# Shaping a nanobody against a desulfoferrodoxin homolog

A methionine on a surface loop marked the binding site on the target, a desulfoferrodoxin homolog. Its flexible, nonpolar side chain shared the site with lysines, an isoleucine and a loop rich in glutamate and glutamine. All structures and binding effects described here were inferred by computation, not observed in experiments.

Target sequence: MTEVMQVYKCMVCGNIVEVVHAGRGQLVCCGQPMKLMEVKTTDEGKEKHVPVIEREGNKVYVKVGSVAHPMEEQHYIEWIEVIDDGCVHRKQLKPGDEPKAEFTVMSDRVSARAYCNIHGLWQSG

Starting nanobody sequence: QVQLVESGGGLVQAGGSLRLSCAASGRTDGVFLTGWFRQAPGKERESVAAIDNDGSYTHYADSVKGRFTISRDNSKNTVYLQMNSLKPEDTAVYYCAARAYVGGGGRRIKDYWGQGTQVTVSS

Predicted starting complex, target first:
């Protein structure tokens, strides 16, 4: 059974998917179950991975993390997203980009997630 | 690149146990999956078990579930395969393999292989 917003990765080919509609089945890729990327908040490495949110009115500035994460070809933040009630804002990043993003939001409260290709999925408090 | 060195193979009686080790060195920071494969004489190489870089994901072949356990010690950059209740059918050369991102903005993936270690299970 899946839940909306879950992120799954194929550990064989590297395909990553995000669930937009939940179902009862198991996600399979390359002949085996996909890995559910559980959200991390307090694990080792949190200083470079947990997104930090600063808000000015309807603008949200996110950096990853309180210490900037490396943005190298083999190890980088692949995307930053902000969850804004029922809306998901996502900025895809490349090696060499700064590990930060800016979004315009509608809700009073937002949360942010960042995905590291090596260390997985991390979420703000 | 990534170098993998297996150890712990040997001769063991059916029902016995062995623990294989795979020590990784070199540029390991792009590795996201490490696992064990085996190849018996005259057979194709087959996946045995796999573990991700933080140990939160494991996968086992049906033939070894409940008998083999994969684990890791990140302080030693080493992955282990604990093999219990061994059967003659487990006789094979066991290979450690690591899957790593190597470039292309994370789109290029390369597999690195160890030299293999022989496991022989006598009846």
């Amino acid at each position: 059974m899946t839940e909306v917003m879950q992120v799954y990765k194929c550990m064989v080919c590297g395909n990553i998917v995000e669930v937009v509609h939940a179902g009862r089945g198991q996600l399979v890729c390359c002949g085996q179950p996909m890995k559910l990327m559980e959200v991390k908040t307090t694990d080792e490495g949190k200083e470079k991975h947990v997104p930090v949110i600063e808000r000015e009115g309807n603008k949200v500035y996110v950096k990853v993390g309180s210490v900037a994460h490396p943005m190298e070809e083999q190890h980088y933040i692949e995307w930053i997203e902000v969850i804004d009630d029922g809306c998901v804002h996502r900025k895809q990043l490349k090696p060499g980009d700064e590990p930060k993003a800016e979004f315009t939001v509608m809700s009073d409260r937002v949360s942010a997630r960042a995905y590291c290709n090596i260390h997985g999925l991390w979420q703000s408090g | 690149q990534v170098q993998l060195v297996e150890s712990g193979g040997g001769l063991v009686q059916a029902g016995g146990s062995l623990r294989l080790s795979c020590a990784a060195s070199g540029r390991t920071d792009g590795v996201f999956l490490t696992g064990w494969f085996r190849q018996a004489p005259g057979k194709e190489r087959e996946s045995v078990a796999a573990i991700d870089n933080d140990g939160s994901y494991t996968h086992y072949a049906d033939s070894v579930k409940g008998r083999f356990t994969i684990s890791r010690d990140n302080s030693k950059n080493t992955v282990y395969l604990q093999m219990n209740s061994l059967k003659p059918e487990d006789t094979a050369v066991y290979y450690c393999a690591a899957r790593a991102y190597v470039g292309g903005g994370g789109r290029r993936i390369k597999d690195y292989w160890g030299q293999g270690t022989q496991v022989t299970v006598s009846s």

Residues were numbered sequentially along each chain, not by an antibody scheme. At the start, binder Phe32 and Leu33 in CDR1 and Tyr57 in CDR2 surrounded that methionine, target Met11. Binder Asp52 and Asp54 paired with target Lys35 and Lys40, while CDR3 glycines offered backbone hydrogen bonds to target Glu73 and Tyr76. Each step mutated the current lead, the best design so far, and was compared with it.

## CDR1 and the middle of CDR3

In step 1, G30I with G103N rendered the binder more potent in predicted binding. Binder Gly30 had only grazed target Gln74 and Ile118, whereas Ile30 rested against Gln74. Binder Asn103 remained peripheral, near target Glu73 and Gln74. Elsewhere, binder Arg27 gained a salt bridge to target Glu72, and several hydrogen bonds rearranged. The added packing plausibly helped, although neither mutation was tested alone. Both were carried forward.

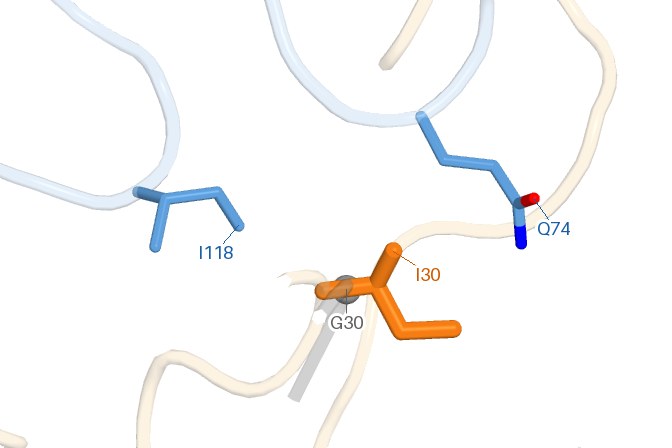
G30I near target Gln74 and Ile118, with the old side chain gray, the new one orange and target residues blue. Dashes in these pictures mark polar contacts in a single prediction; only those that persist from model to model count as bonds in the text.

In step 2, introducing F32W greatly raised the predicted affinity. Binder Phe32 had lain against target Lys9 and Met11, and Trp32 kept both while reaching Ile118, which binder Tyr101 released. Binder Asp29 also gained a hydrogen bond from its backbone to target His75. The larger indole ring probably covered this largely nonpolar patch more completely. This variant became the current lead.

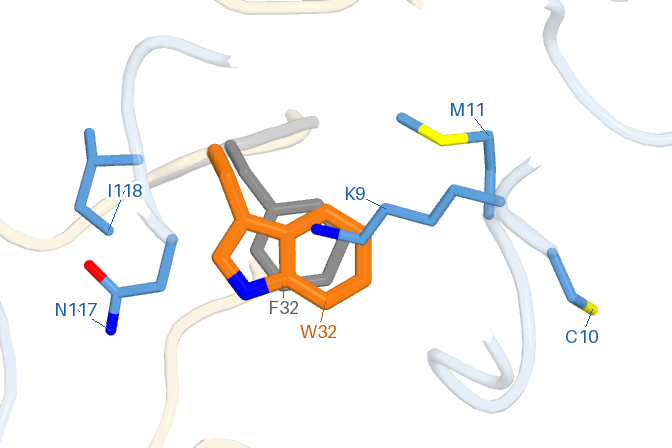
F32W among target Lys9, Cys10, Met11, Asn117 and Ile118.

In the R27Y and I30L variant of step 3, the modelled interaction was greatly weakened. Binder Tyr27 found no lasting partner to replace the arginine's salt bridge with target Glu72. Leu30 still met target Gln74, but binder Trp32 lost target Ile118. Removing a positive charge beside an acidic loop was a likely cost, though the leucine could have contributed. Neither mutation was kept.

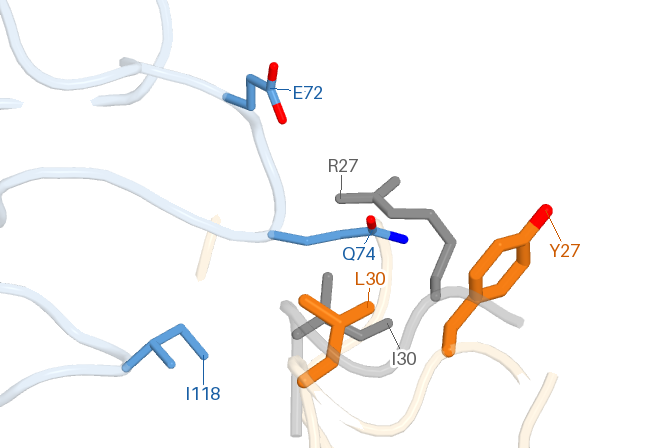
R27Y and I30L beside target Glu72, Gln74 and Ile118.

For step 4, G105N with I109L, predicted binding moved in neither direction. Binder Asn105 retained the glycine's hydrogen bond to target Tyr76, which ran through the binder's backbone and needed no particular side chain. Leu109, similar in size to isoleucine, likewise leaned on target Cys13. The current lead stood.

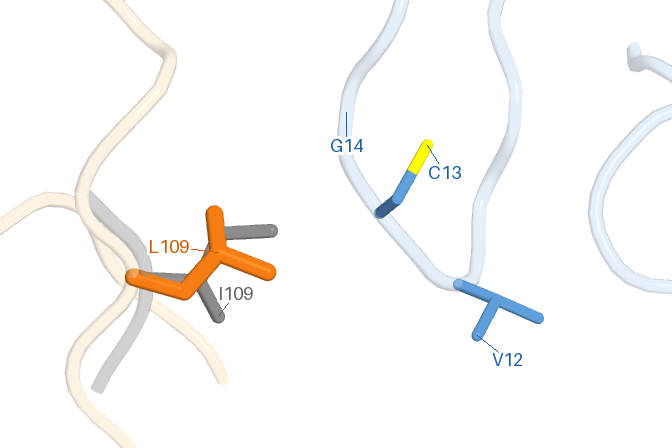
I109L beside target Val12, Cys13 and Gly14.

In step 5, I30T made the binder a less potent partner in the prediction. Binder Thr30 still sat against target Gln74, and no contact was lost, so the contacts did not explain the decline. Threonine is branched like isoleucine but smaller and more polar, and perhaps buried less nonpolar surface. Ile30 stayed.

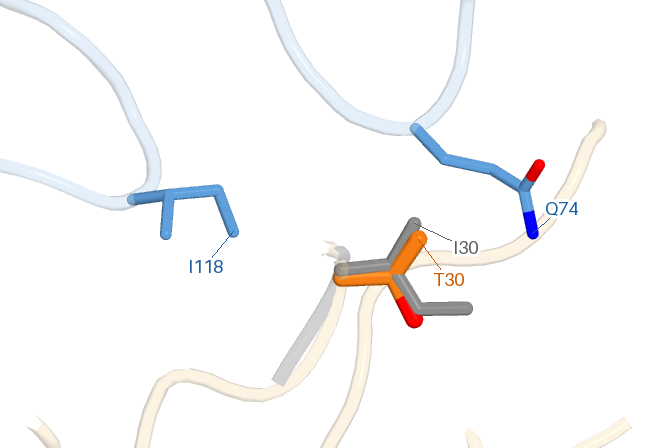
I30T near target Gln74 and Ile118.

In step 6, introducing N103H and G104M left the computed affinity about the same. Binder His103 settled against target Glu73, which asparagine had only brushed, while Met104 gave up the glycine's backbone hydrogen bond to that glutamate. The gain and loss may have cancelled, or both may have mattered little. Neither mutation was adopted.

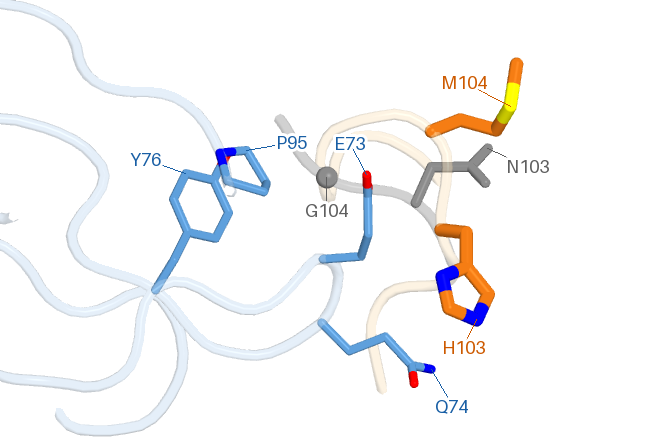
N103H and G104M with target Glu73, Gln74, Tyr76 and Pro95.

## The methionine patch and its borders

In the V31I and W32F variant of step 7, the predicted interaction was much weaker. Binder Ile31 lost the valine's faint contact with target Ile118, and Phe32 held target Lys9 and Met11 without reaching Ile118. Since this reversed step 2, the smaller ring probably accounted for much of the loss. The current lead kept its tryptophan and valine.

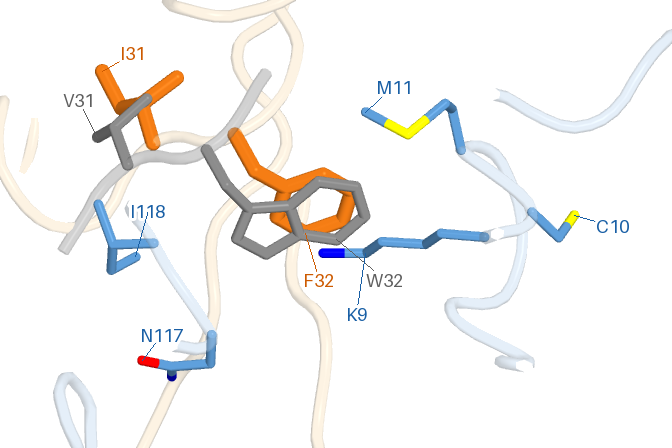
V31I and W32F with target Lys9, Cys10, Met11, Asn117 and Ile118.

For step 8, G105N with I109Y, the direction of predicted binding was downward. Binder Asn105 and Tyr109 maintained the contacts with target Tyr76 and Cys13, respectively, but binder Arg27 traded its salt bridge with target Glu72 for a hydrogen bond to Gln74. Because G105N had been tolerated alongside leucine, the bulky tyrosine was the likelier cause, perhaps by shifting the binder's seating. The pair was dropped.

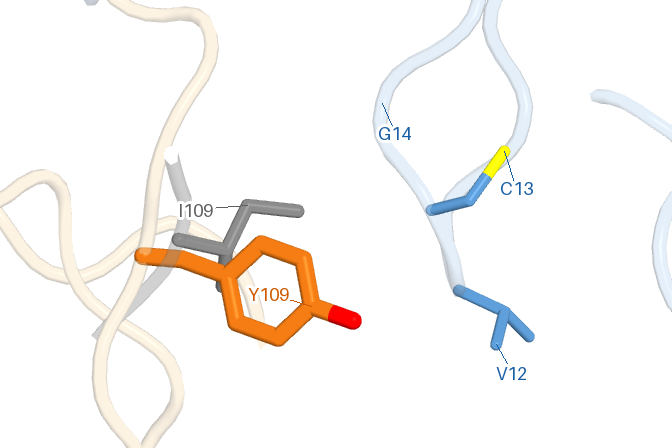
I109Y beside target Val12, Cys13 and Gly14.

In step 9, D54S with Y101L rendered the binder far less potent in modelled binding. Binder Ser54 lost the aspartate's salt bridge to target Lys40. Leu101 retained the packing against target Asn117 and the backbone hydrogen bond to Gln74 but, lacking a hydroxyl, lost the tyrosine's bond to Lys9. Binder Trp32 also slipped off target Ile118. This step alone could not separate the mutations, and neither was kept.

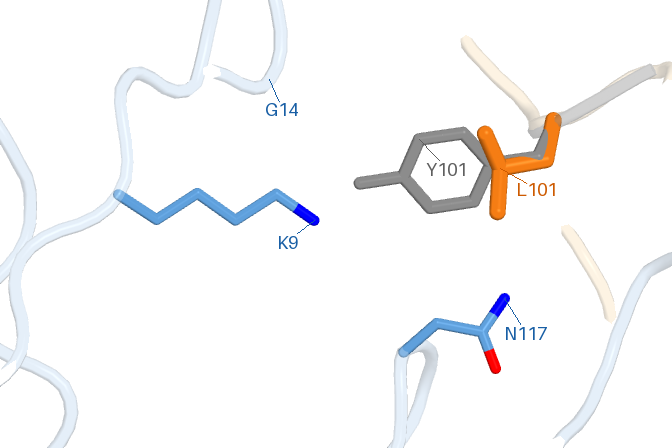
Y101L with target Lys9, Gly14 and Asn117.

## The target's acidic loop

In step 10, introducing D29W and G104I sharply lowered the expected affinity. Binder Asp29 had sat near the like charge of target Glu72 while its backbone bonded to His75. Trp29 removed that repulsion but lost the bond, and only skimmed target His75 and Ile118. Binder Ile104 lost the backbone hydrogen bond to target Glu73. Both mutations apparently added bulk without useful packing, and both were discarded.

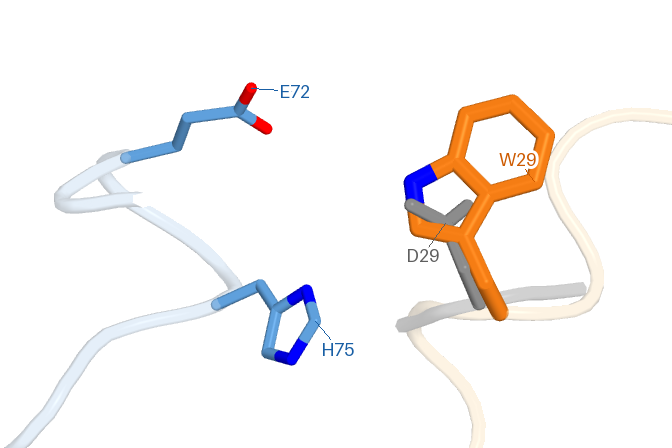
D29W near target Glu72 and His75.

In the G104N variant of step 11, the computed interaction was preserved. Binder Asn104 lost the glycine's backbone bond to target Glu73, but neighbouring Gly105 formed one, possibly compensating. The bond from binder Asp29 to target His75 also disappeared, so losing these bonds seemed insufficient to explain step 10. The current lead was unchanged.

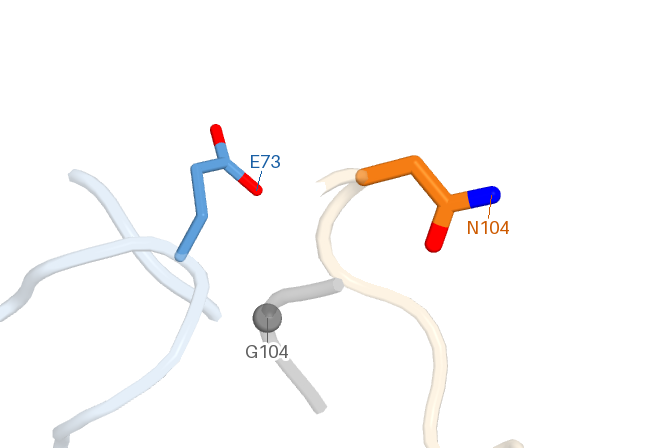
G104N near target Glu73, with the old binder laid onto the new pose.

## CDR2, CDR3 and the aromatic contacts

For step 12, D52S, predicted binding showed no clear shift. Binder Asp52 had formed a salt bridge with target Lys35, whereas serine simply rested against the lysine. Surface ion pairs often yield little net energy because both partners must shed water, which may have applied here. Asp52 was retained.

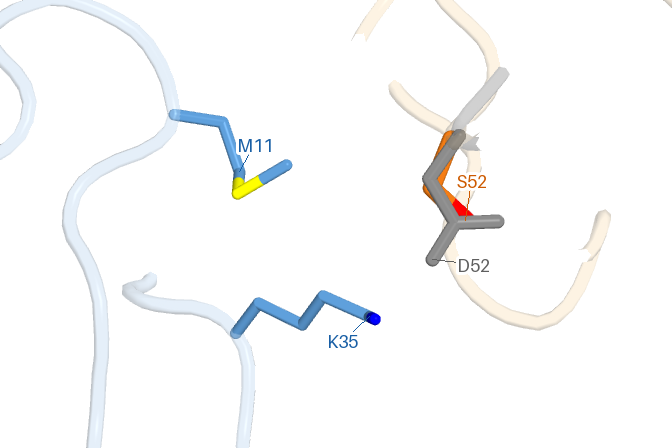
D52S with target Met11 and Lys35.

In step 13, V102P with R108E made the binder more potent in predicted binding. Binder Pro102, like valine, only brushed target Gln74, and neither Arg108 nor Glu108 had a persistent target partner. Binder Ile109 even lost its contact with target Cys13, so the contacts did not explain the gain. Proline might have stiffened CDR3, or the charge reversal might have acted at a distance. Both mutations entered the current lead.

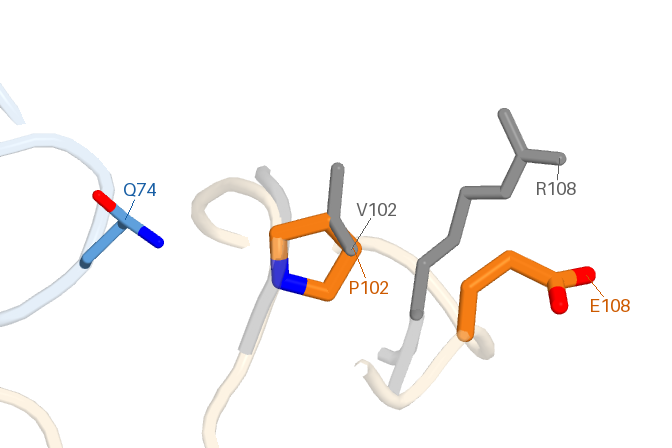
V102P and R108E with target Gln74.

In step 14, introducing Y57N and Y101S greatly lowered the predicted affinity. Binder Tyr57 had lain against target Met11 and Lys35 and bonded to Gln32, while binder Tyr101 had engaged target Lys9, Gln74 and Asn117. The variant could not be placed reliably on the target, leaving its contacts unknown. Replacing both rings with small polar groups probably removed too much supporting surface, and both tyrosines stayed.

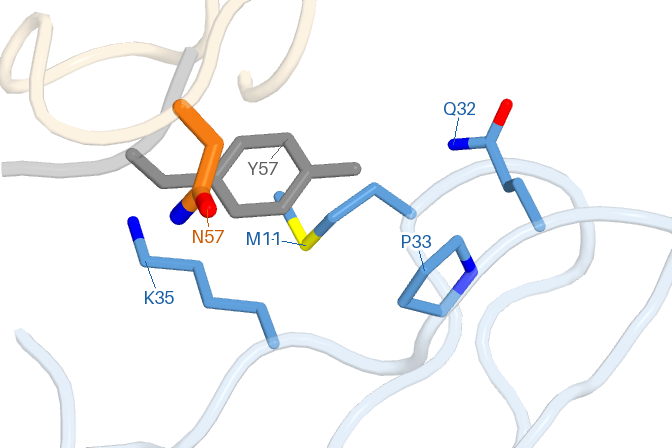
Y57N with target Met11, Gln32, Pro33 and Lys35.

In the W32E and Y57F variant of step 15, the modelled interaction was severely weakened. Binder Glu32 formed a salt bridge with target Lys9 and still touched Met11, but no longer reached Ile118. Phe57 preserved the tyrosine's packing while losing its hydrogen bond to target Gln32. Placing a charge against a nonpolar patch may have cost more than the ion pair returned, though the missing hydroxyl could also have mattered. The pair was rejected.

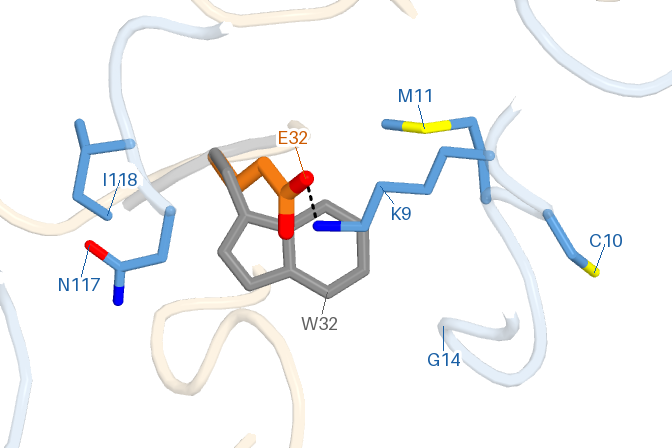
W32E among target Lys9, Cys10, Met11, Gly14, Asn117 and Ile118.

For step 16, D54S alone, expected binding stayed level. Binder Ser54 gave up the salt bridge to target Lys40 and found no stable replacement. That bridge therefore seemed dispensable, pointing to Y101L as the main cost in step 9, although the lead had changed in between. The serine was not carried forward.

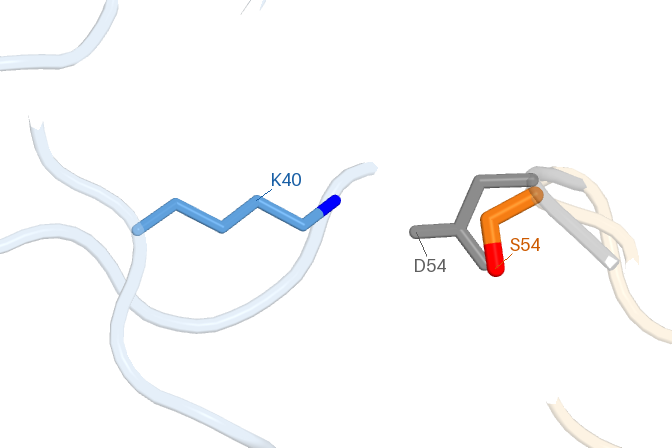
D54S near target Lys40.

In step 17, Y112E rendered the binder neither more nor less potent in the prediction. Binder Tyr112 had made only glancing contact with target Gln74, and Glu112 made no lasting contact, so there was probably little to lose. The current lead stood.

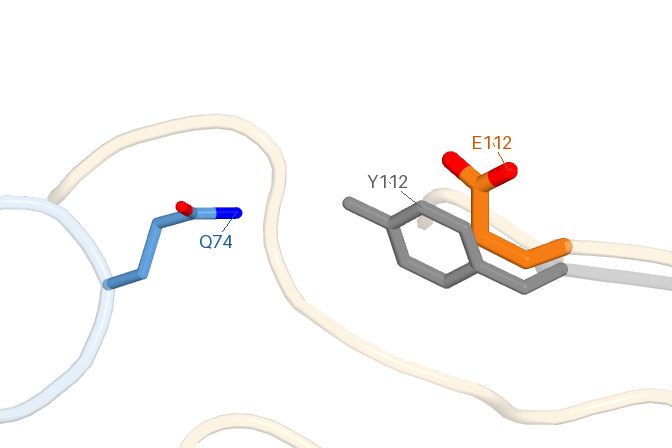
Y112E near target Gln74.

## The whole interface

The best design came from step 13 and carried G30I, F32W, V102P, G103N and R108E. It was predicted to bind far better than the starting nanobody, and its interface was modelled with confidence.

Final sequence: QVQLVESGGGLVQAGGSLRLSCAASGRTDIVWLTGWFRQAPGKERESVAAIDNDGSYTHYADSVKGRFTISRDNSKNTVYLQMNSLKPEDTAVYYCAARAYPNGGGREIKDYWGQGTQVTVSS

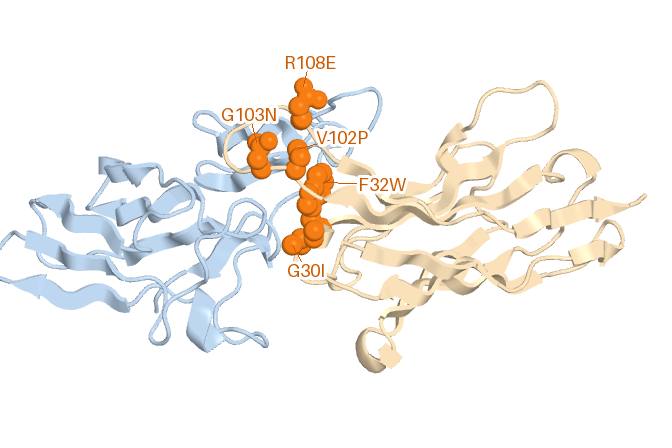
The final complex, with the target pale blue, the binder pale orange and side chains that differ from the start shown as orange spheres.

The predictions favored an interface built on aromatic binder residues. The clearest preference was for tryptophan at position 32, spanning target Lys9, Met11 and Ile118. Tyrosines at binder positions 57 and 101 combined ring packing with hydrogen bonds to target Gln32 and Lys9, although their support came from paired mutations. Along the acidic loop, the predictions preferred isoleucine to threonine at binder position 30, against target Gln74, and appeared to favor binder Arg27 opposite target Glu72. Binder Pro102 and Glu108 were favored as a pair, for reasons the contacts left open.

Either CDR2 aspartate could individually become serine at little predicted cost, and binder positions 104 and 112 tolerated some change. The predictions disfavored shrinking the central aromatics or placing a charge at position 32, as well as variants with large rings at binder positions 27, 29 or 109. Added bulk was favored where it brought new packing against the target.